Biochemist: The target is a tetrapyrrole methylase domain-containing protein from a Nitrospirota bacterium: MDKITIVGCGPGSAKFMTQAGITAASQADFLIGNRRLLELVNGAKGEKIDTGVNIEKTIECIGQKRKEGKVTLLVSGDPGLFSISRQVTQKFGYKACDVIAGISSIQLAFAKLGISWDDALIISAHATDPEVDEARAGQNRKIAVLLGRDESIKWIDGFIKRIGGARGLFVCENLGLENERFFETTSEKIGALKLASRTIVLLIDKELVN

The starting design is a 74-residue minibinder: SESESEVDTEFLKEILYALDDASNKLEIYYYEFYGKYYPEYGDSPLFKAVVKLIEEIMEKLWDLRDEVDELLSQ

The predicted pose of the binder on its target:
Amino acid sequence: MDKITIVGCGPGSAKFMTQAGITAASQADFLIGNRRLLELVNGAKGEKIDTGVNIEKTIECIGQKRKEGKVTLLVSGDPGLFSISRQVTQKFGYKACDVIAGISSIQLAFAKLGISWDDALIISAHATDPEVDEARAGQNRKIAVLLGRDESIKWIDGFIKRIGGARGLFVCENLGLENERFFETTSEKIGALKLASRTIVLLIDKELVN
Amino acid sequence: SESESEVDTEFLKEILYALDDASNKLEIYYYEFYGKYYPEYGDSPLFKAVVKLIEEIMEKLWDLRDEVDELLSQ
């Protein structure tokens, strides 16, 4: 059987699709994903199958269709970062999958400041409040926190106060999309903000962004 | 701005952004719910009903997004 191709689509706008991703998606016999991502691929020759957000339906569809032809799964962002691709690879084995990287929101956030991020701490408060060694986290000069739920704002407000330090706080909403916002805030104000579900907050040592 | 203008396309864009944000937020809560309860309760009728409800809501939200997007493309 052919390998399952998994394509990272970036933030979900056409300009951030990679050429490798577009080519793989266009050549698939079965293109699987949610409707938002399927709409990014205009020249697909195969069948587009909207499995929505359902992990079980997605895995079942891949298993059936890969017996019939080449399967490409579309995921947002990069498959290596908080993606359904983990469940797919876990089910079928990593040797059965070919992953094409996409542009993550983390990459876009750091690009807004134009600073390196190879030494950044990445924390997800996206789906649940994370368990973080806060003493160790506070030693980092660059921290990126993924938000998502309304409850995430309470968590990050507390986290900022607990780790302390002189930090620039940058809110990155809907990066790479038409309604993108990027702005600086303060520890006093951040807890009162109403933020989009696609939000990253950067906590950056003020010496690096002064 | 012009008082004689038709429906403000900027307002339609705000509706589109709101639908997209709601869809993404619901997807986040869906994955949280699924991950927490599927291992123990994946076969329960309540779990399946909630999954089906969320999927139906997501379907409707995307249909509405497509309708607004079509209006913006005119």
């Amino acid at each position: 059987m052919d390998k399952i191709t998994i394509v990272g689509c970036g933030p979900g706008s056409a300009k951030f699709m990679t050429q490798a991703g577009i080519t793989a998606a266009s050549q698939a016999d079965f293109l699987i994903g949610n409707r938002r991502l399927l709409e990014l691929v205009n020249g697909a020759k195969g069948e587009k199958i909207d499995t929505g957000v359902n992990i079980e339906k997605t895995i079942e569809c891949i298993g059936q269709k890969r017996k019939e032809g080449k399967v490409t799964l579309l995921v947002s962002g990069d498959p290596g970062l908080f993606s359904i691709s983990r469940q797919v690879t876990q089910k079928f084995g990593y040797k059965a999958c070919d992953v094409i990287a996409g542009i993550s929101s983390i990459q876009l956030a750091f690009a807004k400041l134009g600073i390196s991020w190879d030494d950044a701490l990445i924390i997800s408060a996206h789906a649940t409040d994370p368990e973080v060694d806060e003493a160790r986290a506070g030693q980092n000069r660059k921290i990126a926190v993924l938000l998502g739920r309304d409850e995430s704002i309470k968590w990050i407000d507390g986290f900022i106060k607990r780790i302390g330090g002189a930090r620039g706080l940058f809110v990155c909403e809907n990066l790479g999309l038409e309604n993108e916002r990027f702005f600086e805030t303060t520890s006093e104000k951040i807890g009162a903000l109403k933020l989009a579900s696609r939000t990253i907050v950067l906590l950056i040592d003020k010496e690096l962004v002064n | 701005s012009e008082s004689e203008s038709e429906v403000d396309t900027e307002f339609l864009k705000e509706i589109l952004y709101a639908l997209d944000d709601a869809s993404n937020k619901l997807e986040i809560y869906y994955y949280e719910f699924y991950g927490k309860y599927y291992p123990e309760y994946g076969d329960s009728p309540l779990f399946k009903a909630v999954v089906k409800l969320i999927e139906e809501i997501m379907e409707k939200l995307w249909d509405l997004r497509d309708e607004v997007d079509e209006l913006l493309s005119q």

How does it sit?

Structural biologist: Its first helix runs along target loops bearing Val53, His126, Asp150 and Ser197, while its second presents acidic side chains to target Arg35. All structures here are computed, and every effect on binding comes from scoring a modelled interface rather than from experiment.

Biochemist: With that design as the reference, what does p.Glu59Trp do?

Structural biologist: The variant scores about level, so the reference stays. In the second helix, tryptophan trades a salt bridge to target Arg35 for packing against Arg35, Asp50 and Gly52. It also removes a negative charge near Asp50, so gains and losses may cancel.

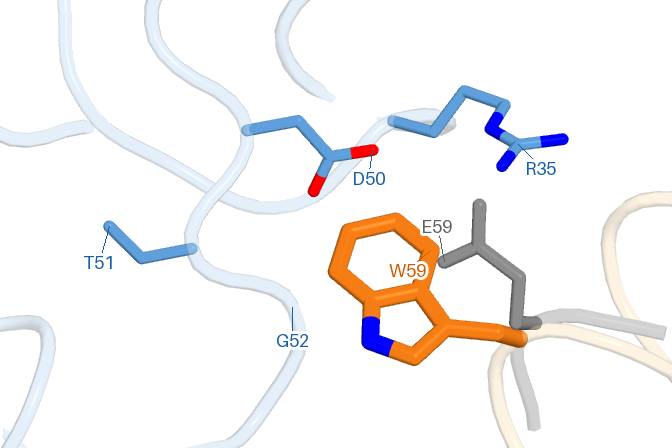
The change p.Glu59Trp beside target Arg35, Asp50 and Gly52, with the old side chain gray, the new one orange and target residues blue. Here and below, any dashes link polar atoms that lie close in one sampled model; the text follows the consensus of the predictions, so the two can differ.

Biochemist: What about p.Tyr17Ile, p.Asp21Pro, p.Lys25Pro and p.Glu32Val?

Structural biologist: The predicted effect is strongly negative, and the binder cannot be placed reliably. Its Asp21 and Lys25 normally engage target Ser197 and Asp150. Two prolines probably disrupt the first helix, though no change is tested alone.

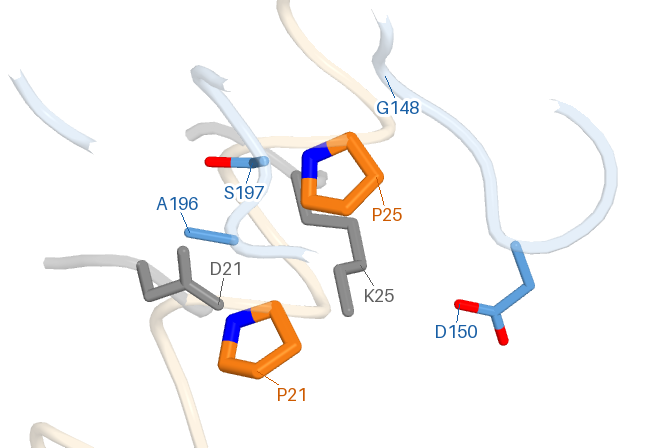
The changes p.Lys25Pro and p.Asp21Pro near target Asp150 and Ser197.

Biochemist: And p.Asp69Glu?

Structural biologist: That is expected to help, and it becomes the reference. Near the end of the second helix, aspartate makes no lasting contact, whereas glutamate forms a salt bridge with target Arg36. The extra methylene plausibly supplies the reach.

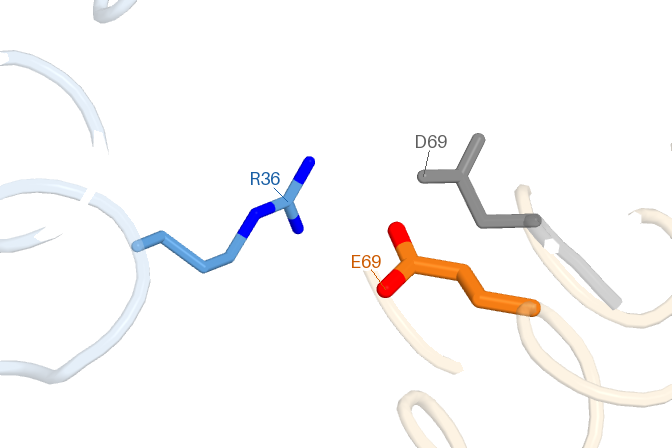
The change p.Asp69Glu beside target Arg36.

Biochemist: How do p.Glu27Lys and p.Glu55Met fare?

Structural biologist: Predicted binding is essentially unchanged, and neither is kept. Binder residue 27 rests against target Val53 with either charge. Methionine still touches target Asn54, giving up a hydrogen bond but perhaps compensating by ending repulsion from target Glu56.

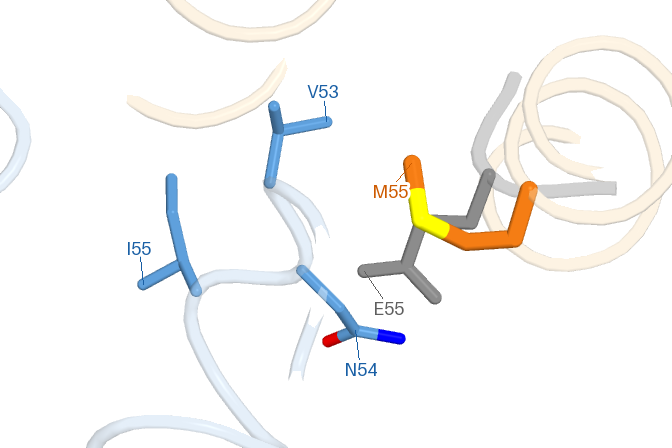
The change p.Glu55Met beside target Val53, Asn54 and Ile55.

Biochemist: Take p.Ile28Thr, p.Tyr30Met, p.Glu32Lys and p.Asp66Ala.

Structural biologist: The modelled interface deteriorates sharply. Threonine gains a hydrogen bond to target His126, but methionine loses the tyrosine's bond to the target Ile55 backbone. Lysine puts positive charge beside target Arg149, and alanine abandons a salt bridge to Arg35. Any of these might contribute.

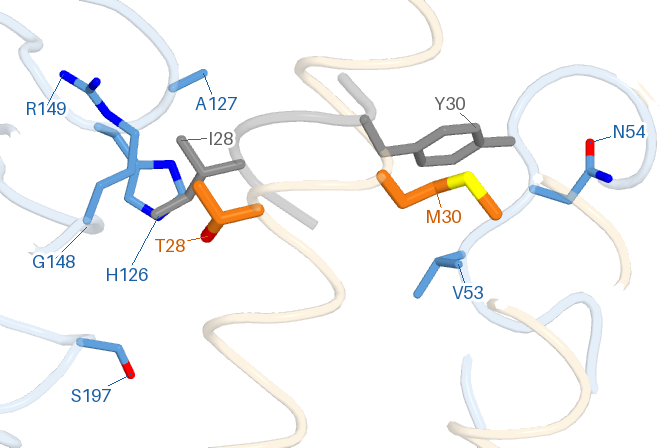
The changes p.Ile28Thr and p.Tyr30Met among target Val53, Asn54, His126 and Arg149.

Biochemist: What happens with p.Asn24His and p.Gly35Glu?

Structural biologist: The predicted effect is neutral, leaving the reference in place. Histidine hydrogen-bonds to target Ser197 and glutamate to target Gln87. However, binder Asp21 loses one of its bonds to Ser197, which may offset the gains.

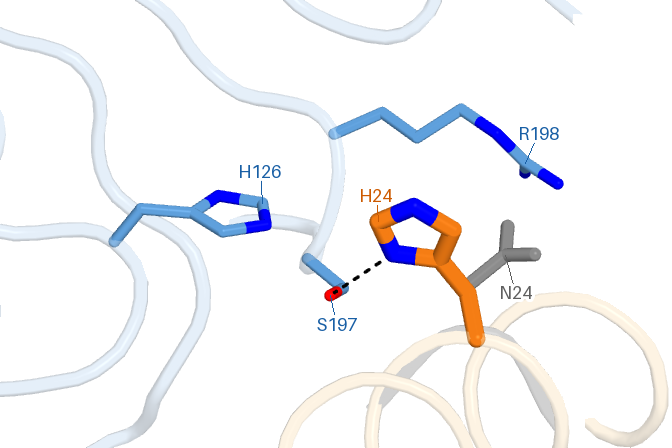
The change p.Asn24His beside target Ser197 and Arg198.

Biochemist: Suppose p.Asn24His and p.Gly35Glu come with p.Ile28Met and p.Trp62Asp.

Structural biologist: This is a better predicted binder, and all four carry forward. Aspartate replaces the tryptophan's broad packing with salt bridges to target Arg35 and Arg36. Methionine lies against target His126 and Gly148, much as isoleucine does. Since the first pair is neutral by itself, the gain probably involves the added changes.

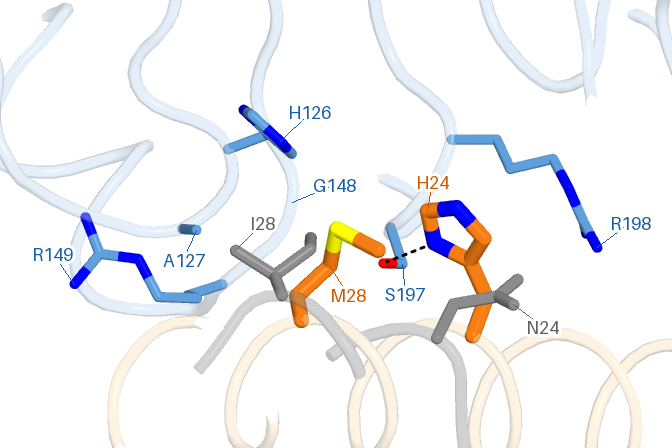
The changes p.Ile28Met and p.Asn24His near target His126, Gly148, Ser197 and Arg198.

Biochemist: What of p.Tyr29His, p.Asp62Glu, p.Asp63Trp and p.Glu69Trp?

Structural biologist: It scores far below the reference. The binder shifts, and its positions 62, 63 and 69 all lose their salt bridges to the target arginines, even though 62 remains acidic. Histidine also lacks the tyrosine's hydrogen bonds to target Asp150 and Glu151. The damage may well be cumulative.

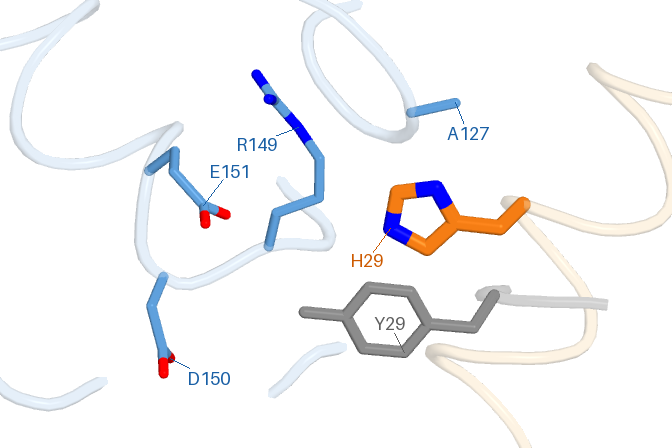
The change p.Tyr29His near target Arg149, Asp150 and Glu151.

Biochemist: Consider p.Glu27Arg, p.Tyr29Glu, p.Tyr31Asp and p.Glu35Arg.

Structural biologist: These are expected to hurt badly, and no trustworthy placement emerges. In the reference, binder Tyr29 bonds to target Glu151 and binder Tyr31 covers target Ile55. Acids would seem ill suited to both surroundings, one negative and the other hydrophobic.

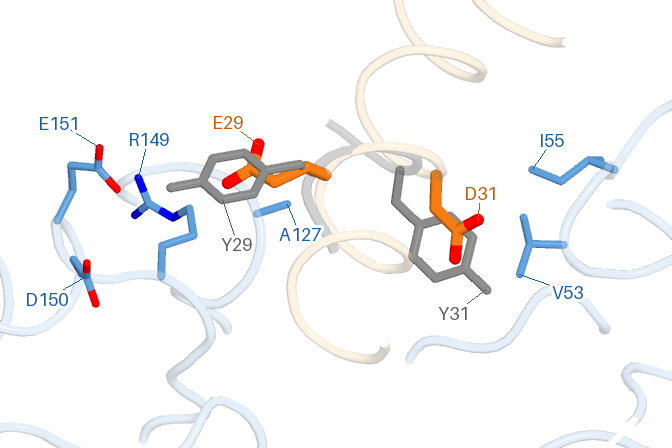
The changes p.Tyr29Glu and p.Tyr31Asp near target Ile55, Arg149 and Glu151.

Biochemist: How about p.Glu59Asp with p.Asp63Tyr?

Structural biologist: The result is a much poorer predicted binder. Neither new side chain holds on to the target. Binder Glu59 only grazes target Arg35 in the reference, so the lost salt bridge between binder Asp63 and that arginine is the likelier cause.

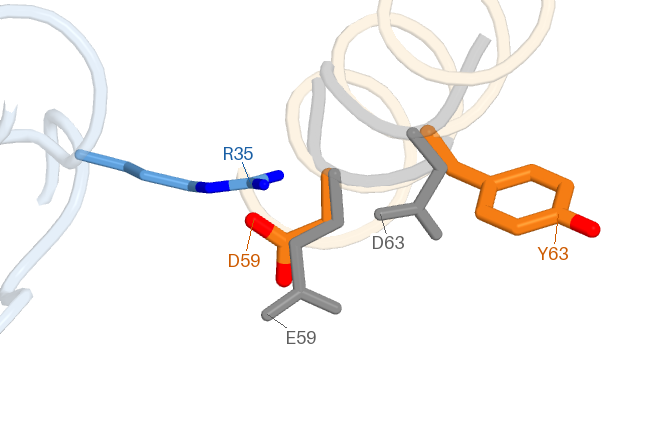
The changes p.Asp63Tyr and p.Glu59Asp beside target Arg35.

Biochemist: And p.Glu55Lys alone?

Structural biologist: Its predicted effect is negative. The hydrogen bond to target Asn54 disappears, and lysine sits near target Lys57. Methionine also loses that bond in a neutral variant, which points to charge repulsion here.

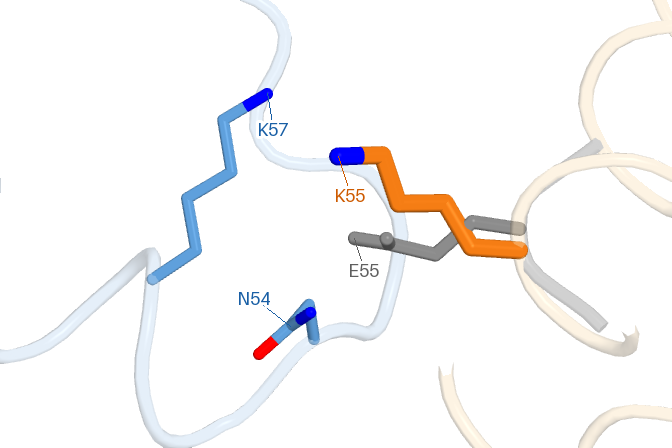
The change p.Glu55Lys beside target Asn54 and Lys57.

Biochemist: What if p.Glu55Lys joins p.Asp21Trp, p.Tyr34Glu and p.Glu69Arg?

Structural biologist: The variant scores far lower, with no dependable binding arrangement. In the reference, binder Asp21 bonds to the target Ser197 backbone, Tyr34 to target Glu56, and Glu69 to target Arg36. The new glutamate and arginine would each face their own charge, possibly compounding the lysine's penalty.

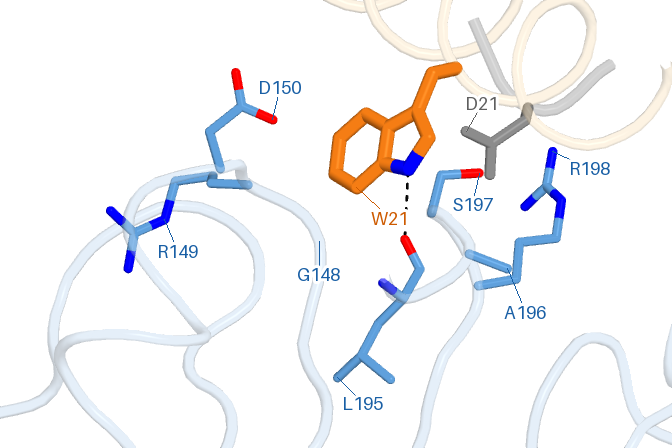
The change p.Asp21Trp near target Leu195, Ala196 and Ser197.

Biochemist: What comes of p.Tyr38Asp and p.Arg65Trp?

Structural biologist: The modelled interface deteriorates. Tryptophan keeps contact with target Arg36 and removes a positive charge beside it, which looks harmless. Aspartate is more suspect, replacing the tyrosine's hydrogen bond and packing with a negative charge near target Glu56.

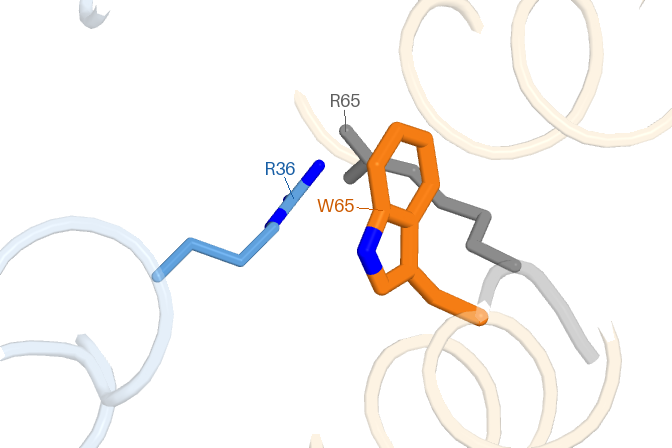
The change p.Arg65Trp beside target Arg36.

Biochemist: And p.Tyr17Leu with p.Asp66Lys?

Structural biologist: That pair is expected to hurt. Leucine preserves the contact with target Asn179, but lysine forfeits salt bridges to target Arg35 and Arg36, making the charge reversal the more plausible cause.

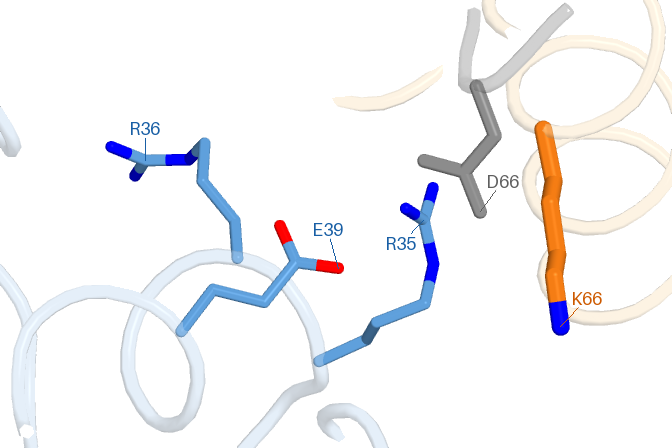
The change p.Asp66Lys near target Arg35, Arg36 and Glu39.

Biochemist: How do p.Lys25Arg and p.Glu55Asp compare?

Structural biologist: They score above the reference, and this variant replaces it. Arginine retains the salt bridge to target Asp150 and adds a hydrogen bond to the target Leu195 backbone. Aspartate keeps its bond to target Asn54 and gains a salt bridge with Lys57. Both preserve charge while finding another partner, and either could be responsible.

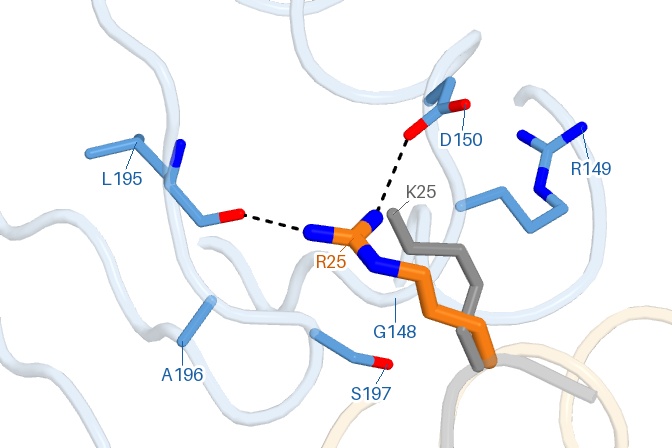
The change p.Lys25Arg beside target Asp150, Leu195 and Ser197.

Biochemist: What about p.Arg25Val, p.Tyr29Phe, p.Tyr34Phe and p.Asp62Pro?

Structural biologist: The modelled interface deteriorates greatly. Valine cannot pair with target Asp150, and the phenylalanines lack the hydroxyls that bond to target Glu151 and Glu56. Proline loses both arginine salt bridges and may distort the second helix.

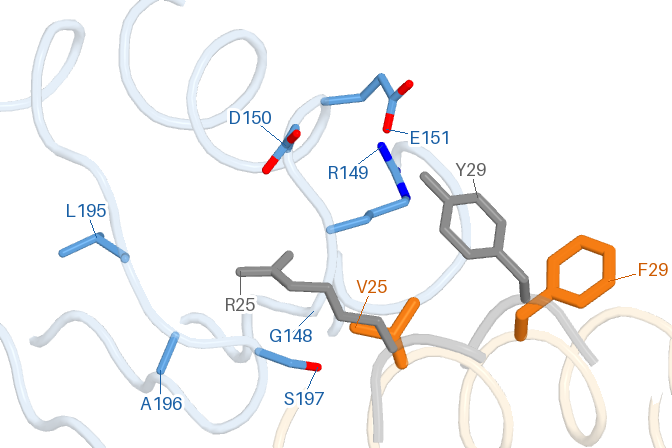
The changes p.Arg25Val and p.Tyr29Phe near target Asp150, Glu151 and Ser197.

Biochemist: Take p.Asp21Trp, p.Met28Ser, p.Tyr38His and p.Arg65Glu.

Structural biologist: The predicted effect is heavily negative. Tryptophan makes new contacts around target Leu195, but binder His24 loses its hold on target Ser197 and Arg198. Serine no longer reaches target Gly148, histidine only brushes Glu56, and glutamate finds no partner. The contacts don't single out a cause.

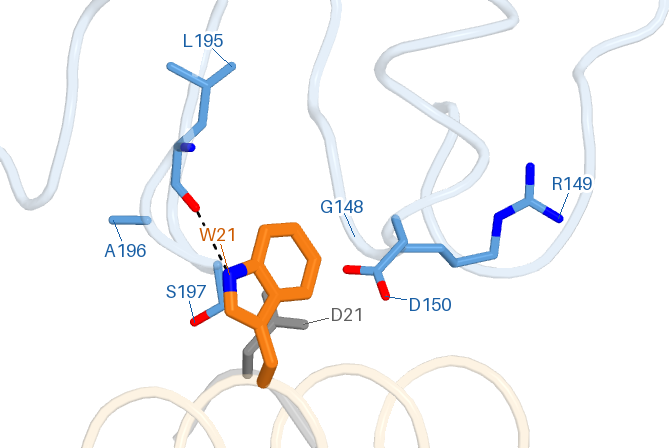
The change p.Asp21Trp near target Leu195, Ala196 and Ser197, with the old binder laid onto the new pose.

Biochemist: And p.Asp62Trp, restoring the starting residue?

Structural biologist: It is a poorer predicted binder. Tryptophan lies against target Arg35 and Arg36 but cannot form salt bridges with them. This isolates position 62, suggesting that charge pairing is worth more there than bulk, despite nearby target Asp50.

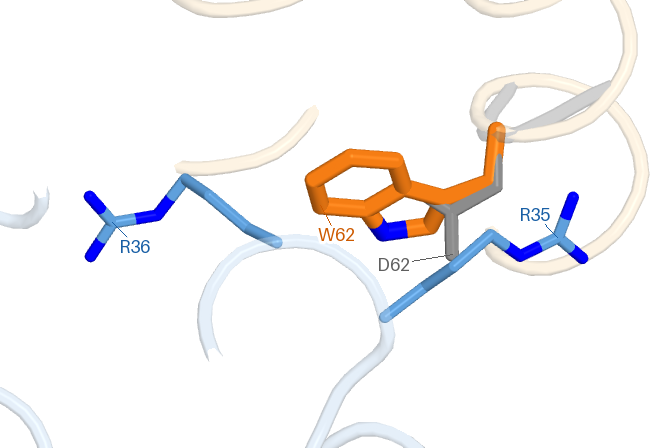
The change p.Asp62Trp beside target Arg35 and Arg36.

Biochemist: Which design comes out best overall?

Structural biologist: The one carrying p.Asn24His, p.Lys25Arg, p.Ile28Met, p.Gly35Glu, p.Glu55Asp, p.Trp62Asp and p.Asp69Glu. It scores far above the start, with a confidently predicted interface: SESESEVDTEFLKEILYALDDASHRLEMYYYEFYEKYYPEYGDSPLFKAVVKLIDEIMEKLDDLRDEVEELLSQ

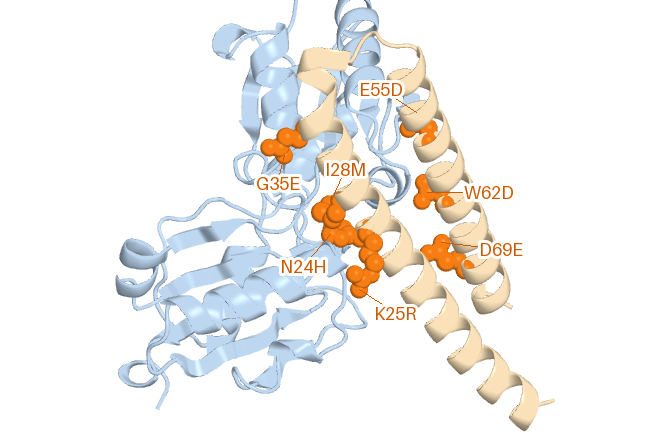
The whole final complex, target pale blue and binder pale orange, with side chains that differ from the start as orange spheres.

Biochemist: So what does this target want from a binder?

Structural biologist: The predictions favor an acidic second helix, with aspartates at binder positions 62, 63 and 66 and glutamate at 69 facing target Arg35 and Arg36, plus aspartate at 55 for target Asn54 and Lys57. The evidence is cleanest at 62 and 69 and against lysine at 55; other preferences rest largely on grouped changes.

On the first helix, they favor arginine at 25 for target Asp150, hydrogen-bonding side chains at 21 and 24 for Ser197, and a hydrophobic residue at 28 against His126. Tyrosines at 29, 34 and 38 suit target Glu151 and Glu56, while those at 30 and 31 cover Ile55. Avoid prolines within the helices, like charges facing each other, and bulky aromatics in place of the acids at 62, 63 and 69.